Designing a minibinder for an acyl carrier protein dehydratase

An exposed strand edge offers backbone hydrogen bonds, oily side chains avoid water, and charged groups are costly to bury. A binder meets all three at one site on this target, a 3-hydroxymyristoyl/3-hydroxydecanoyl-(acyl carrier protein) dehydratase from Bacteroidota.

Target sequence: MITKDILPFIPQRAPFVMIDALLYVDDTTARTSFKAKADNVFNEDGFLAEAGLLENIAQTAAVGAGYNALKQGKPAPLGYIAAVKNFEVFSLPAINSEFITEIVTTGHVMNMQLISGKIVLKEELIAQCEMRIFIEPEVS

Starting binder, 65 residues: MVTEEELVKVALEIKKKVKEGAPLSEIEELVREFDRVLRQLLKQGPEVEIGPPGKNVSLFPNINQ

A model of the two together, with the target as the first chain:
Amino acid sequence: MITKDILPFIPQRAPFVMIDALLYVDDTTARTSFKAKADNVFNEDGFLAEAGLLENIAQTAAVGAGYNALKQGKPAPLGYIAAVKNFEVFSLPAINSEFITEIVTTGHVMNMQLISGKIVLKEELIAQCEMRIFIEPEVS
Amino acid sequence: MVTEEELVKVALEIKKKVKEGAPLSEIEELVREFDRVLRQLLKQGPEVEIGPPGKNVSLFPNINQ
């Protein structure tokens, strides 16, 4: 485990924070954990909805990028989801279930980060997608 | 059916309501609508484009100062 203090590394704030802890990070990979509570805005009838899973994947990429940037003395970058591809949900996690998300960077094109994301609950793959994330250039 | 433009409109409404300090129940209702549109778009094709640079709408609002 690296840190549970994730706010310095991502731009999202309440009520849209979807990461509890950063577990692992290197140049291409980030892994996080999250447990959605009943008051999570993506709670639909006791389960975390598809949009919440996508936001969790995107924030996993963001926290990885933010950690690497701050380690180099640079500000955490701003980013947003440009596209989602091949999104597959095999099951939705129940509220209060802890799941692990891992993203792997598969490429960079201009200001676009290309990632593959996977969500695992109790060692079972529950969702995956490919995602393009636009990273805003640094501002002074 | 539904369009990517419709997804963007709902995302912008969420951002607006959050900045206005709307009750959480109202935000949740809009998030459910966003999720409904997103799910339909994902069924219509393998890829959903949310926006190029310059037309920037985050999937969900980050609350800017």
């Amino acid at each position: 485990m690296i840190t549970k203090d994730i706010l310095p590394f991502i731009p999202q704030r309440a009520p849209f924070v979807m990461i509890d802890a950063l577990l692992y990070v290197d140049d291409t990979t980030a892994r996080t954990s999250f447990k959605a509570k009943a008051d999570n805005v993506f709670n639909e009838d006791g389960f975390l909805a598809e949009a919440g899973l996508l936001e969790n994947i995107a924030q996993t990429a963001a926290v990885g990028a933010g950690y690497n940037a701050l380690k180099q003395g640079k500000p955490a970058p701003l980013g947003y989801i440009a596209a989602v591809k091949n999104f597959e949900v095999f099951s939705l996690p129940a509220i209060n279930s802890e799941f692990i998300t891992e993203i792997v960077t598969t490429g960079h094109v201009m200001n676009m980060q290309l990632i593959s994301g996977k969500i695992v609950l109790k060692e079972e793959l529950i969702a995956q997608c490919e995602m393009r994330i636009f990273i805003e250039p640094e501002v002074s | 059916m539904v369009t990517e433009e419709e997804l963007v409109k709902v995302a912008l409404e969420i951002k607006k309501k959050v900045k206005e300090g709307a009750p959480l129940s109202e935000i949740e209702e809009l998030v459910r609508e966003f999720d409904r549109v997103l799910r339909q778009l994902l069924k219509q094709g393998p890829e959903v484009e949310i926006g190029p640079p310059g037309k920037n709408v985050s999937l969900f609002p980050n609350i800017n100062q």

Every structure and binding outcome here is computed, and none has been measured.

The binder faces the target with two helices, a short strand and a long terminal loop. Each design mutates the current lead, the best sequence so far, and is judged against it. The starting binder holds that role first.

1. What happens when the binder's loop takes N56Y and L59R together? N56 rests against target Y80, and L59 against target I81. Prediction: The pair is strongly deleterious, so the starting binder stays. No reliable bound arrangement emerges. A charge beside the oily I81 may be costly, but the bulkier tyrosine could also be responsible.

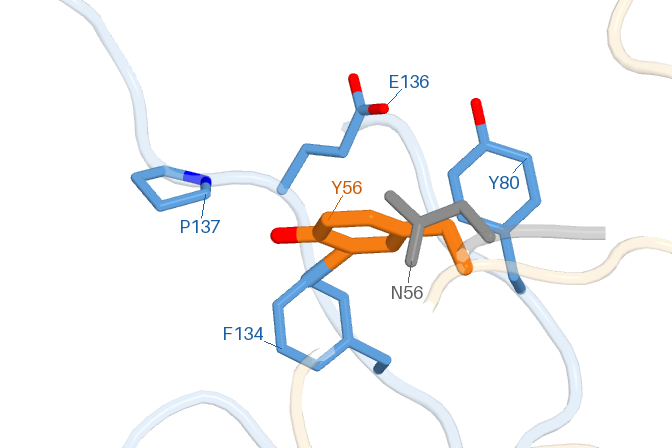
N56Y near target Y80 and F134, with the old side chain gray, the new one orange and target residues blue. Each close-up shows one of several predicted models, with close polar atoms joined by dashes; the text follows the consensus of the predictions, so the two can differ.

2. Can the binder's strand accept the charge reversal E47R? E47 touches target A83 and K85 and forms a salt bridge with target R132. Prediction: This design is predicted to bind far worse and is dropped. Its position on the target becomes uncertain, plausibly because the new arginine is repelled by the positive K85 and R132.

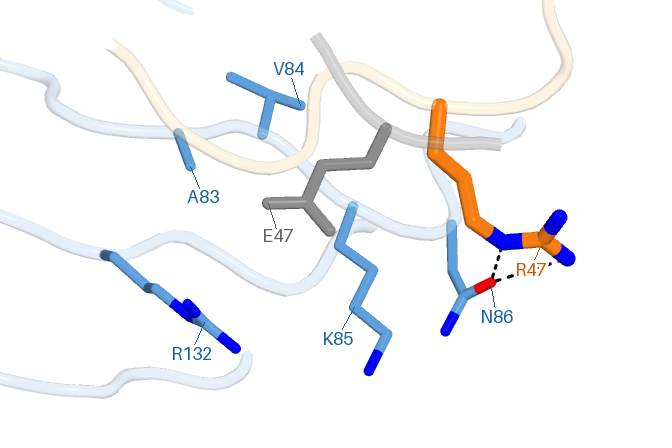
E47R with target A83, K85 and R132.

3. What does F60S do in the binder's loop? The phenylalanine ring lies against target F16, F42 and E55. Prediction: The effect is negative, and F60 stays. The variant cannot be placed with confidence. A small, polar serine probably cannot replace the broad nonpolar surface that meets the two target rings.

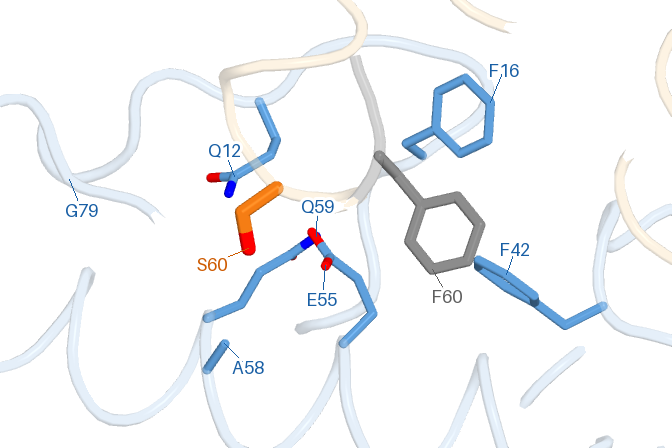
F60S laid onto the earlier design's pose, with target F16, F42 and E55.

4. How does the loop respond to P53L? The binder's proline, which restricts backbone motion, contacts target M112. Prediction: The mutation is predicted to be neutral and is not kept. Leucine finds no lasting partner, and binder I50 loses its packing against target I81. These losses do not explain the unchanged outcome, though they suggest some slack here.

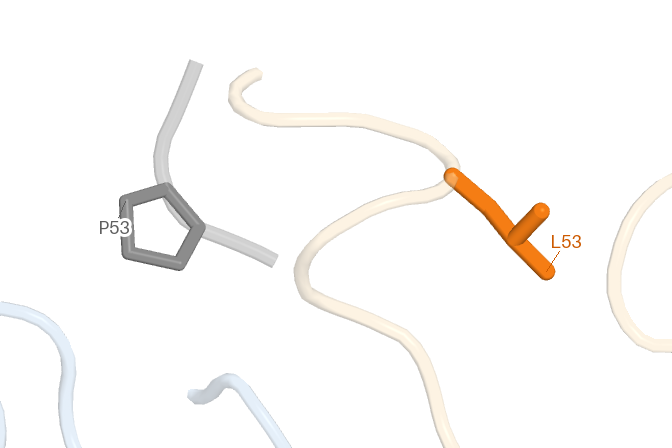
P53L with the old binder laid onto the new pose and no target residue near enough to draw.

5. What follows from combining P46V and V48R? Binder P46, just before the strand, and V48, within it, form backbone hydrogen bonds with target N86 and V84, respectively. Prediction: The combination is computed to be highly unfavorable and is discarded. No dependable complex is found. Side chains can influence backbone pairing, so either losing proline's rigidity or adding a long, charged arginine might unsettle the strand.

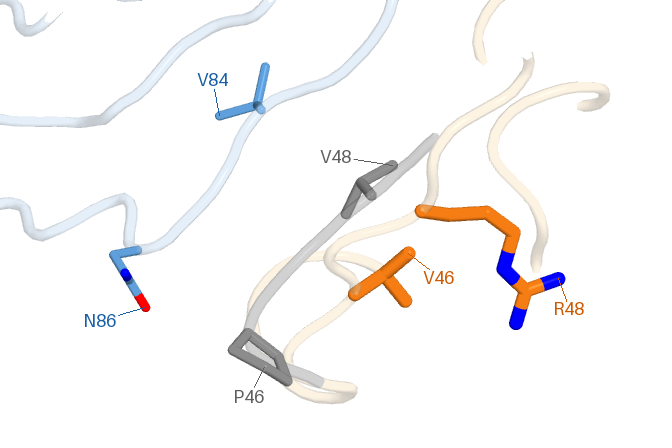
P46V and V48R laid onto the earlier design's pose, with target V84 and N86.

6. How do V31R and P61G fare together? V31, on the binder's second helix, touches target F42, while P61 in the loop touches target F16. Prediction: They are predicted to diminish binding sharply, and neither is retained. The binder has no convincing placement. Charge among the aromatic rings and a looser loop are both plausible causes, which this design cannot separate.

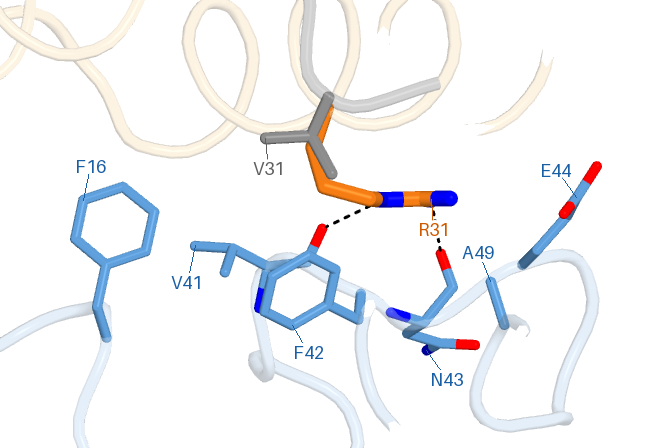
V31R with target F16, V41 and F42.

7. What if two binder glutamates change, through E28K and E49I? E28 on the second helix contacts target V41, and E49 on the strand forms a salt bridge with target R132. Prediction: This design is predicted to bind better and becomes the current lead. K28 still meets V41, while I49 gives up the salt bridge and only grazes target A82 and A83. The contacts do not account for the gain. Lysine may suit the acidic target loop containing D39, or isoleucine may favor the strand conformation, but neither mutation can be credited alone.

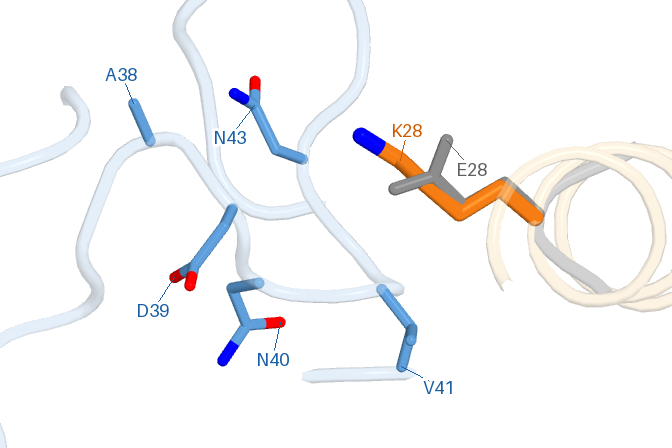
E28K with target D39, N40 and V41.

8. Does moving a side-chain branch, as in I50L, matter on the strand? Binder I50 lies against target I81 and hydrogen bonds to the backbone of target A82. Prediction: The effect is negligible, and the current lead keeps isoleucine. Leucine preserves both interactions, suggesting that either shape fits.

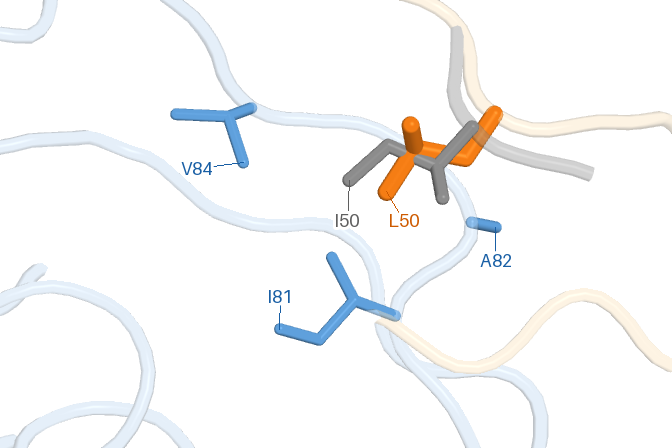
I50L with target I81, A82 and V84.

9. What comes of L42M, near the end of the binder's second helix? The leucine sits against target F87. Prediction: The mutation is computed to be favorable and joins E28K and E49I in the current lead. Methionine touches the same ring. Its flexible, unbranched chain and polarizable sulfur may fit that aromatic surface more comfortably, although no new partner appears.

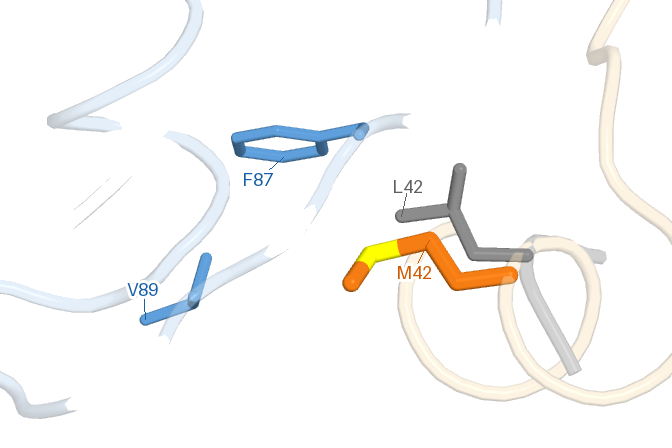
L42M with target F87 and V89.

10. What is the effect of I63T near the binder's tail end? I63 only brushes target A14. Prediction: Computed binding is about the same, so I63 remains. Threonine makes glancing contact with target P11, and binder L59 loses contact with target L54. Such a lightly engaged position probably has little preference between these side chains.

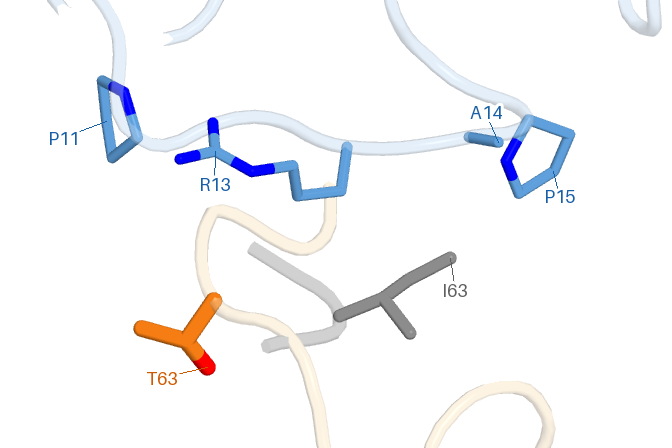
I63T with target P11, R13, A14 and P15.

11. How does the binder handle E47L with N62H? E47 touches target K85 and pairs with target R132. In the loop, N62 contacts target P11 and Q12 and hydrogen bonds to the P11 backbone. Prediction: The pair is predicted to be neutral and is left behind. L47 retains the K85 contact without the salt bridge, while H62 keeps its predecessor's contacts and adds a hydrogen bond to the Q12 backbone. The changes may offset each other. Alternatively, the bridge may be dispensable, with E47R suffering mainly from its positive charge.

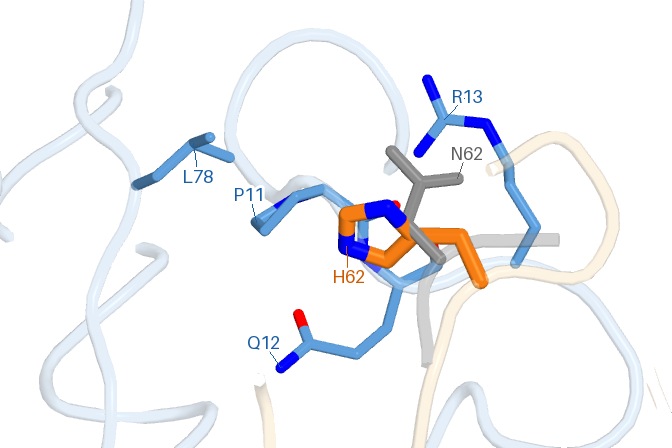
N62H with target P11, Q12 and R13.

12. What does F34K do on the binder's second helix? The phenylalanine rests on target A51. Prediction: The effect is strongly negative, and F34 is retained. Lysine makes no persistent contact with the target, although binder I50 gains packing against target A82. The ring likely fills a nonpolar space that a flexible, charged chain serves poorly.

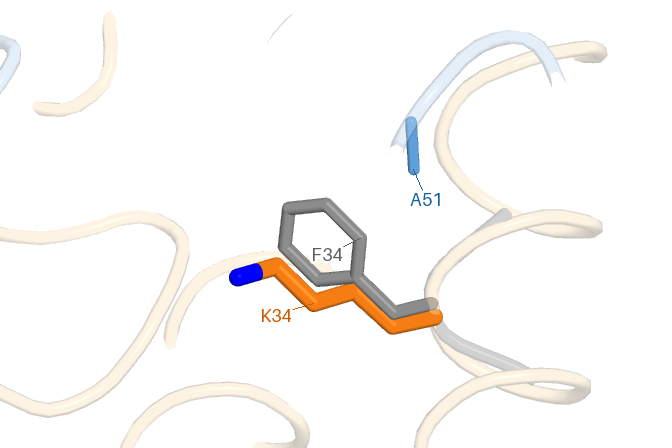
F34K with target A51.

13. What happens when K28S shortens the lysine introduced earlier? Binder K28 lies against target V41. Prediction: This design is predicted to bind about as well, and the current lead keeps K28. Serine only skims V41, and binder L59 no longer meets target L54. Neither length nor positive charge seems essential here, which weakens the idea that lysine's own attraction drives the gain in design 7.

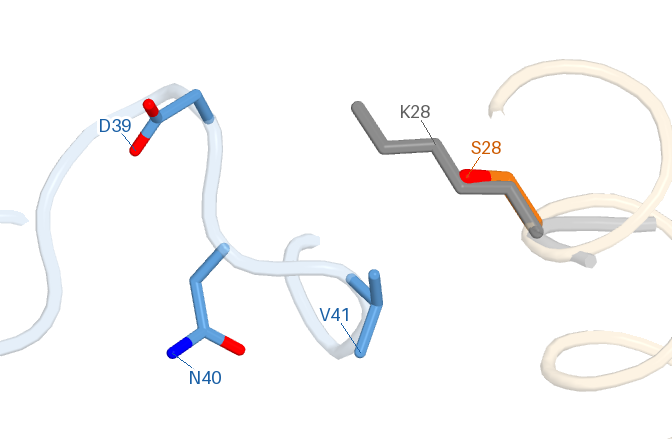
K28S with target D39, N40 and V41.

14. How does a larger aromatic ring, F34W, compare? Again, the binder's phenylalanine starts out against target A51. Prediction: Tryptophan is computed to be unfavorable, though less so than lysine, and is not adopted. It maintains the A51 contact. Binder I50 gains packing on target A82, but binder V31 loses touch with target F16. The extra bulk may shift the helix, suggesting that size matters here as well as oiliness.

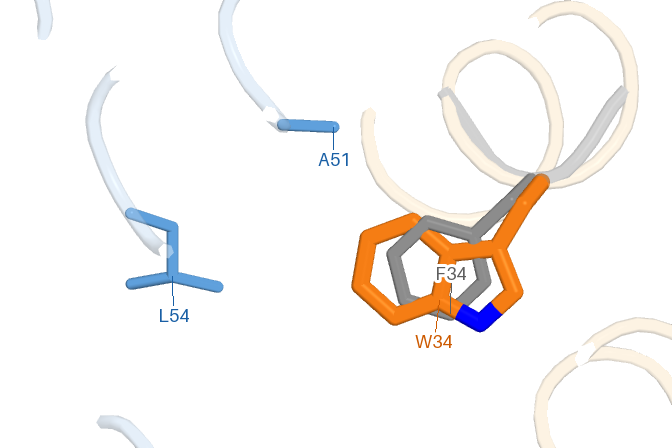
F34W with target A51 and L54.

15. What does one more carbon, V48I, do to the strand? Binder V48 pairs through its backbone with target V84. Prediction: The mutation is predicted to boost binding and enters the current lead. The hydrogen bond persists, and the new contacts appear on the second helix: binder D35 meets target E44, while binder L38 and M42 meet target E50. Isoleucine may preserve the strand's shape while adjusting how the helix sits.

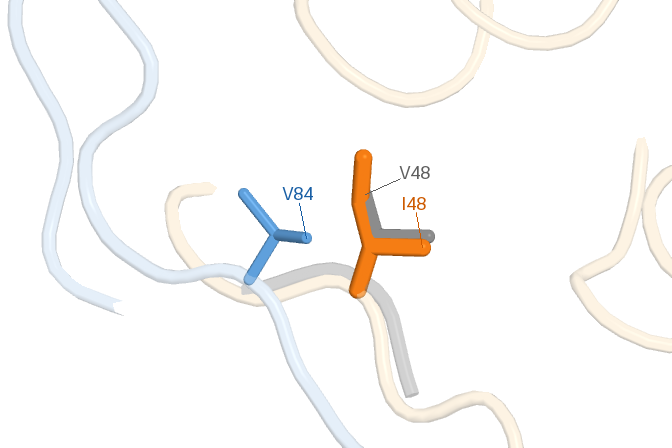
V48I with target V84.

16. What results from D35N together with V57A? On the helix, binder D35 sits near the like charges of target E44 and E50, touches E44 and target A51, and hydrogen bonds to the backbones of E50 and A51. In the loop, V57 grazes target Y80 and I81. Prediction: The net effect is neutral, and the current lead stands. N35 keeps the backbone bonds, contacts target A49 and A51, and adds a hydrogen bond to E50. Binder R39 gains a salt bridge with E50, and A57 brushes only Y80. These contacts leave the lack of improvement unexplained, though a cost from V57A could mask a benefit.

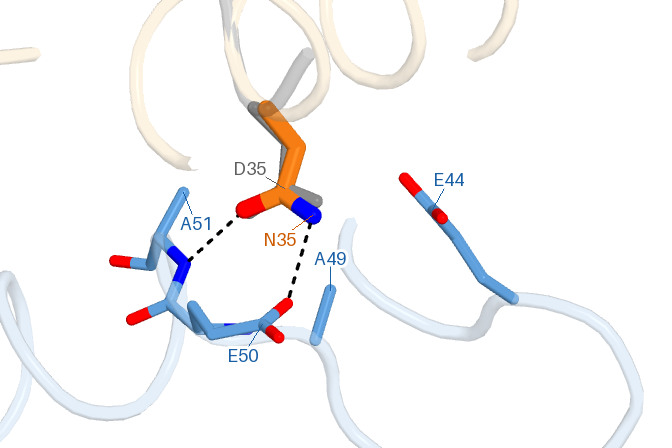
D35N with target E44, A49, E50 and A51.

The best overall is design 15, which carries E28K, L42M, V48I and E49I. It is predicted to bind far better than the starting binder, with a confidently modelled interface.

Final sequence: MVTEEELVKVALEIKKKVKEGAPLSEIKELVREFDRVLRQLMKQGPEIIIGPPGKNVSLFPNINQ

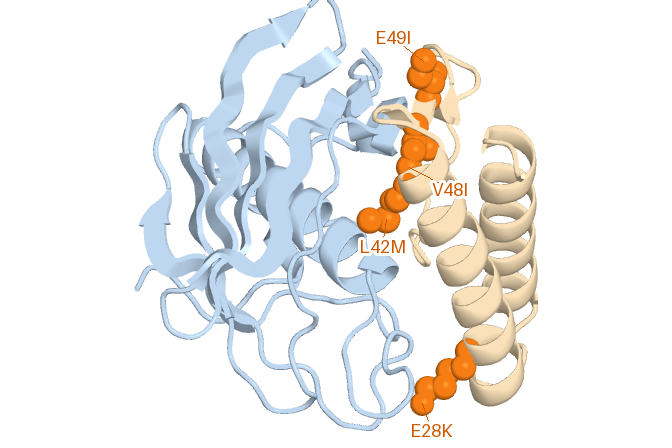
The final complex, with the target pale blue, the binder pale orange and side chains that differ from the start as orange spheres.

The predictions favor a binder that pairs with the target's strand edge and covers the neighboring nonpolar surface. Binder P46, I48, I50 and G51 supply backbone hydrogen bonds to target N86, V84 and A82. Isoleucine is preferred to valine at binder position 48, while isoleucine and leucine both serve at 50. On the second helix, the favored residues are phenylalanine at 34, against target A51, and methionine at 42, against target F87. Binder V31, F60 and P61 cover the patch formed by target F16 and F42, with the clearest evidence for keeping the ring at 60.

Binder positions 28, 53 and 63 tolerate some change, and a salt bridge from 49 appears unnecessary. The predictions disfavor arginine at 47, lysine or tryptophan at 34, and serine at 60. Arginine at 31, 48 or 59 also warrants caution, although each appears only alongside another mutation. Across this site, they favor well-sized nonpolar side chains around an intact backbone pairing.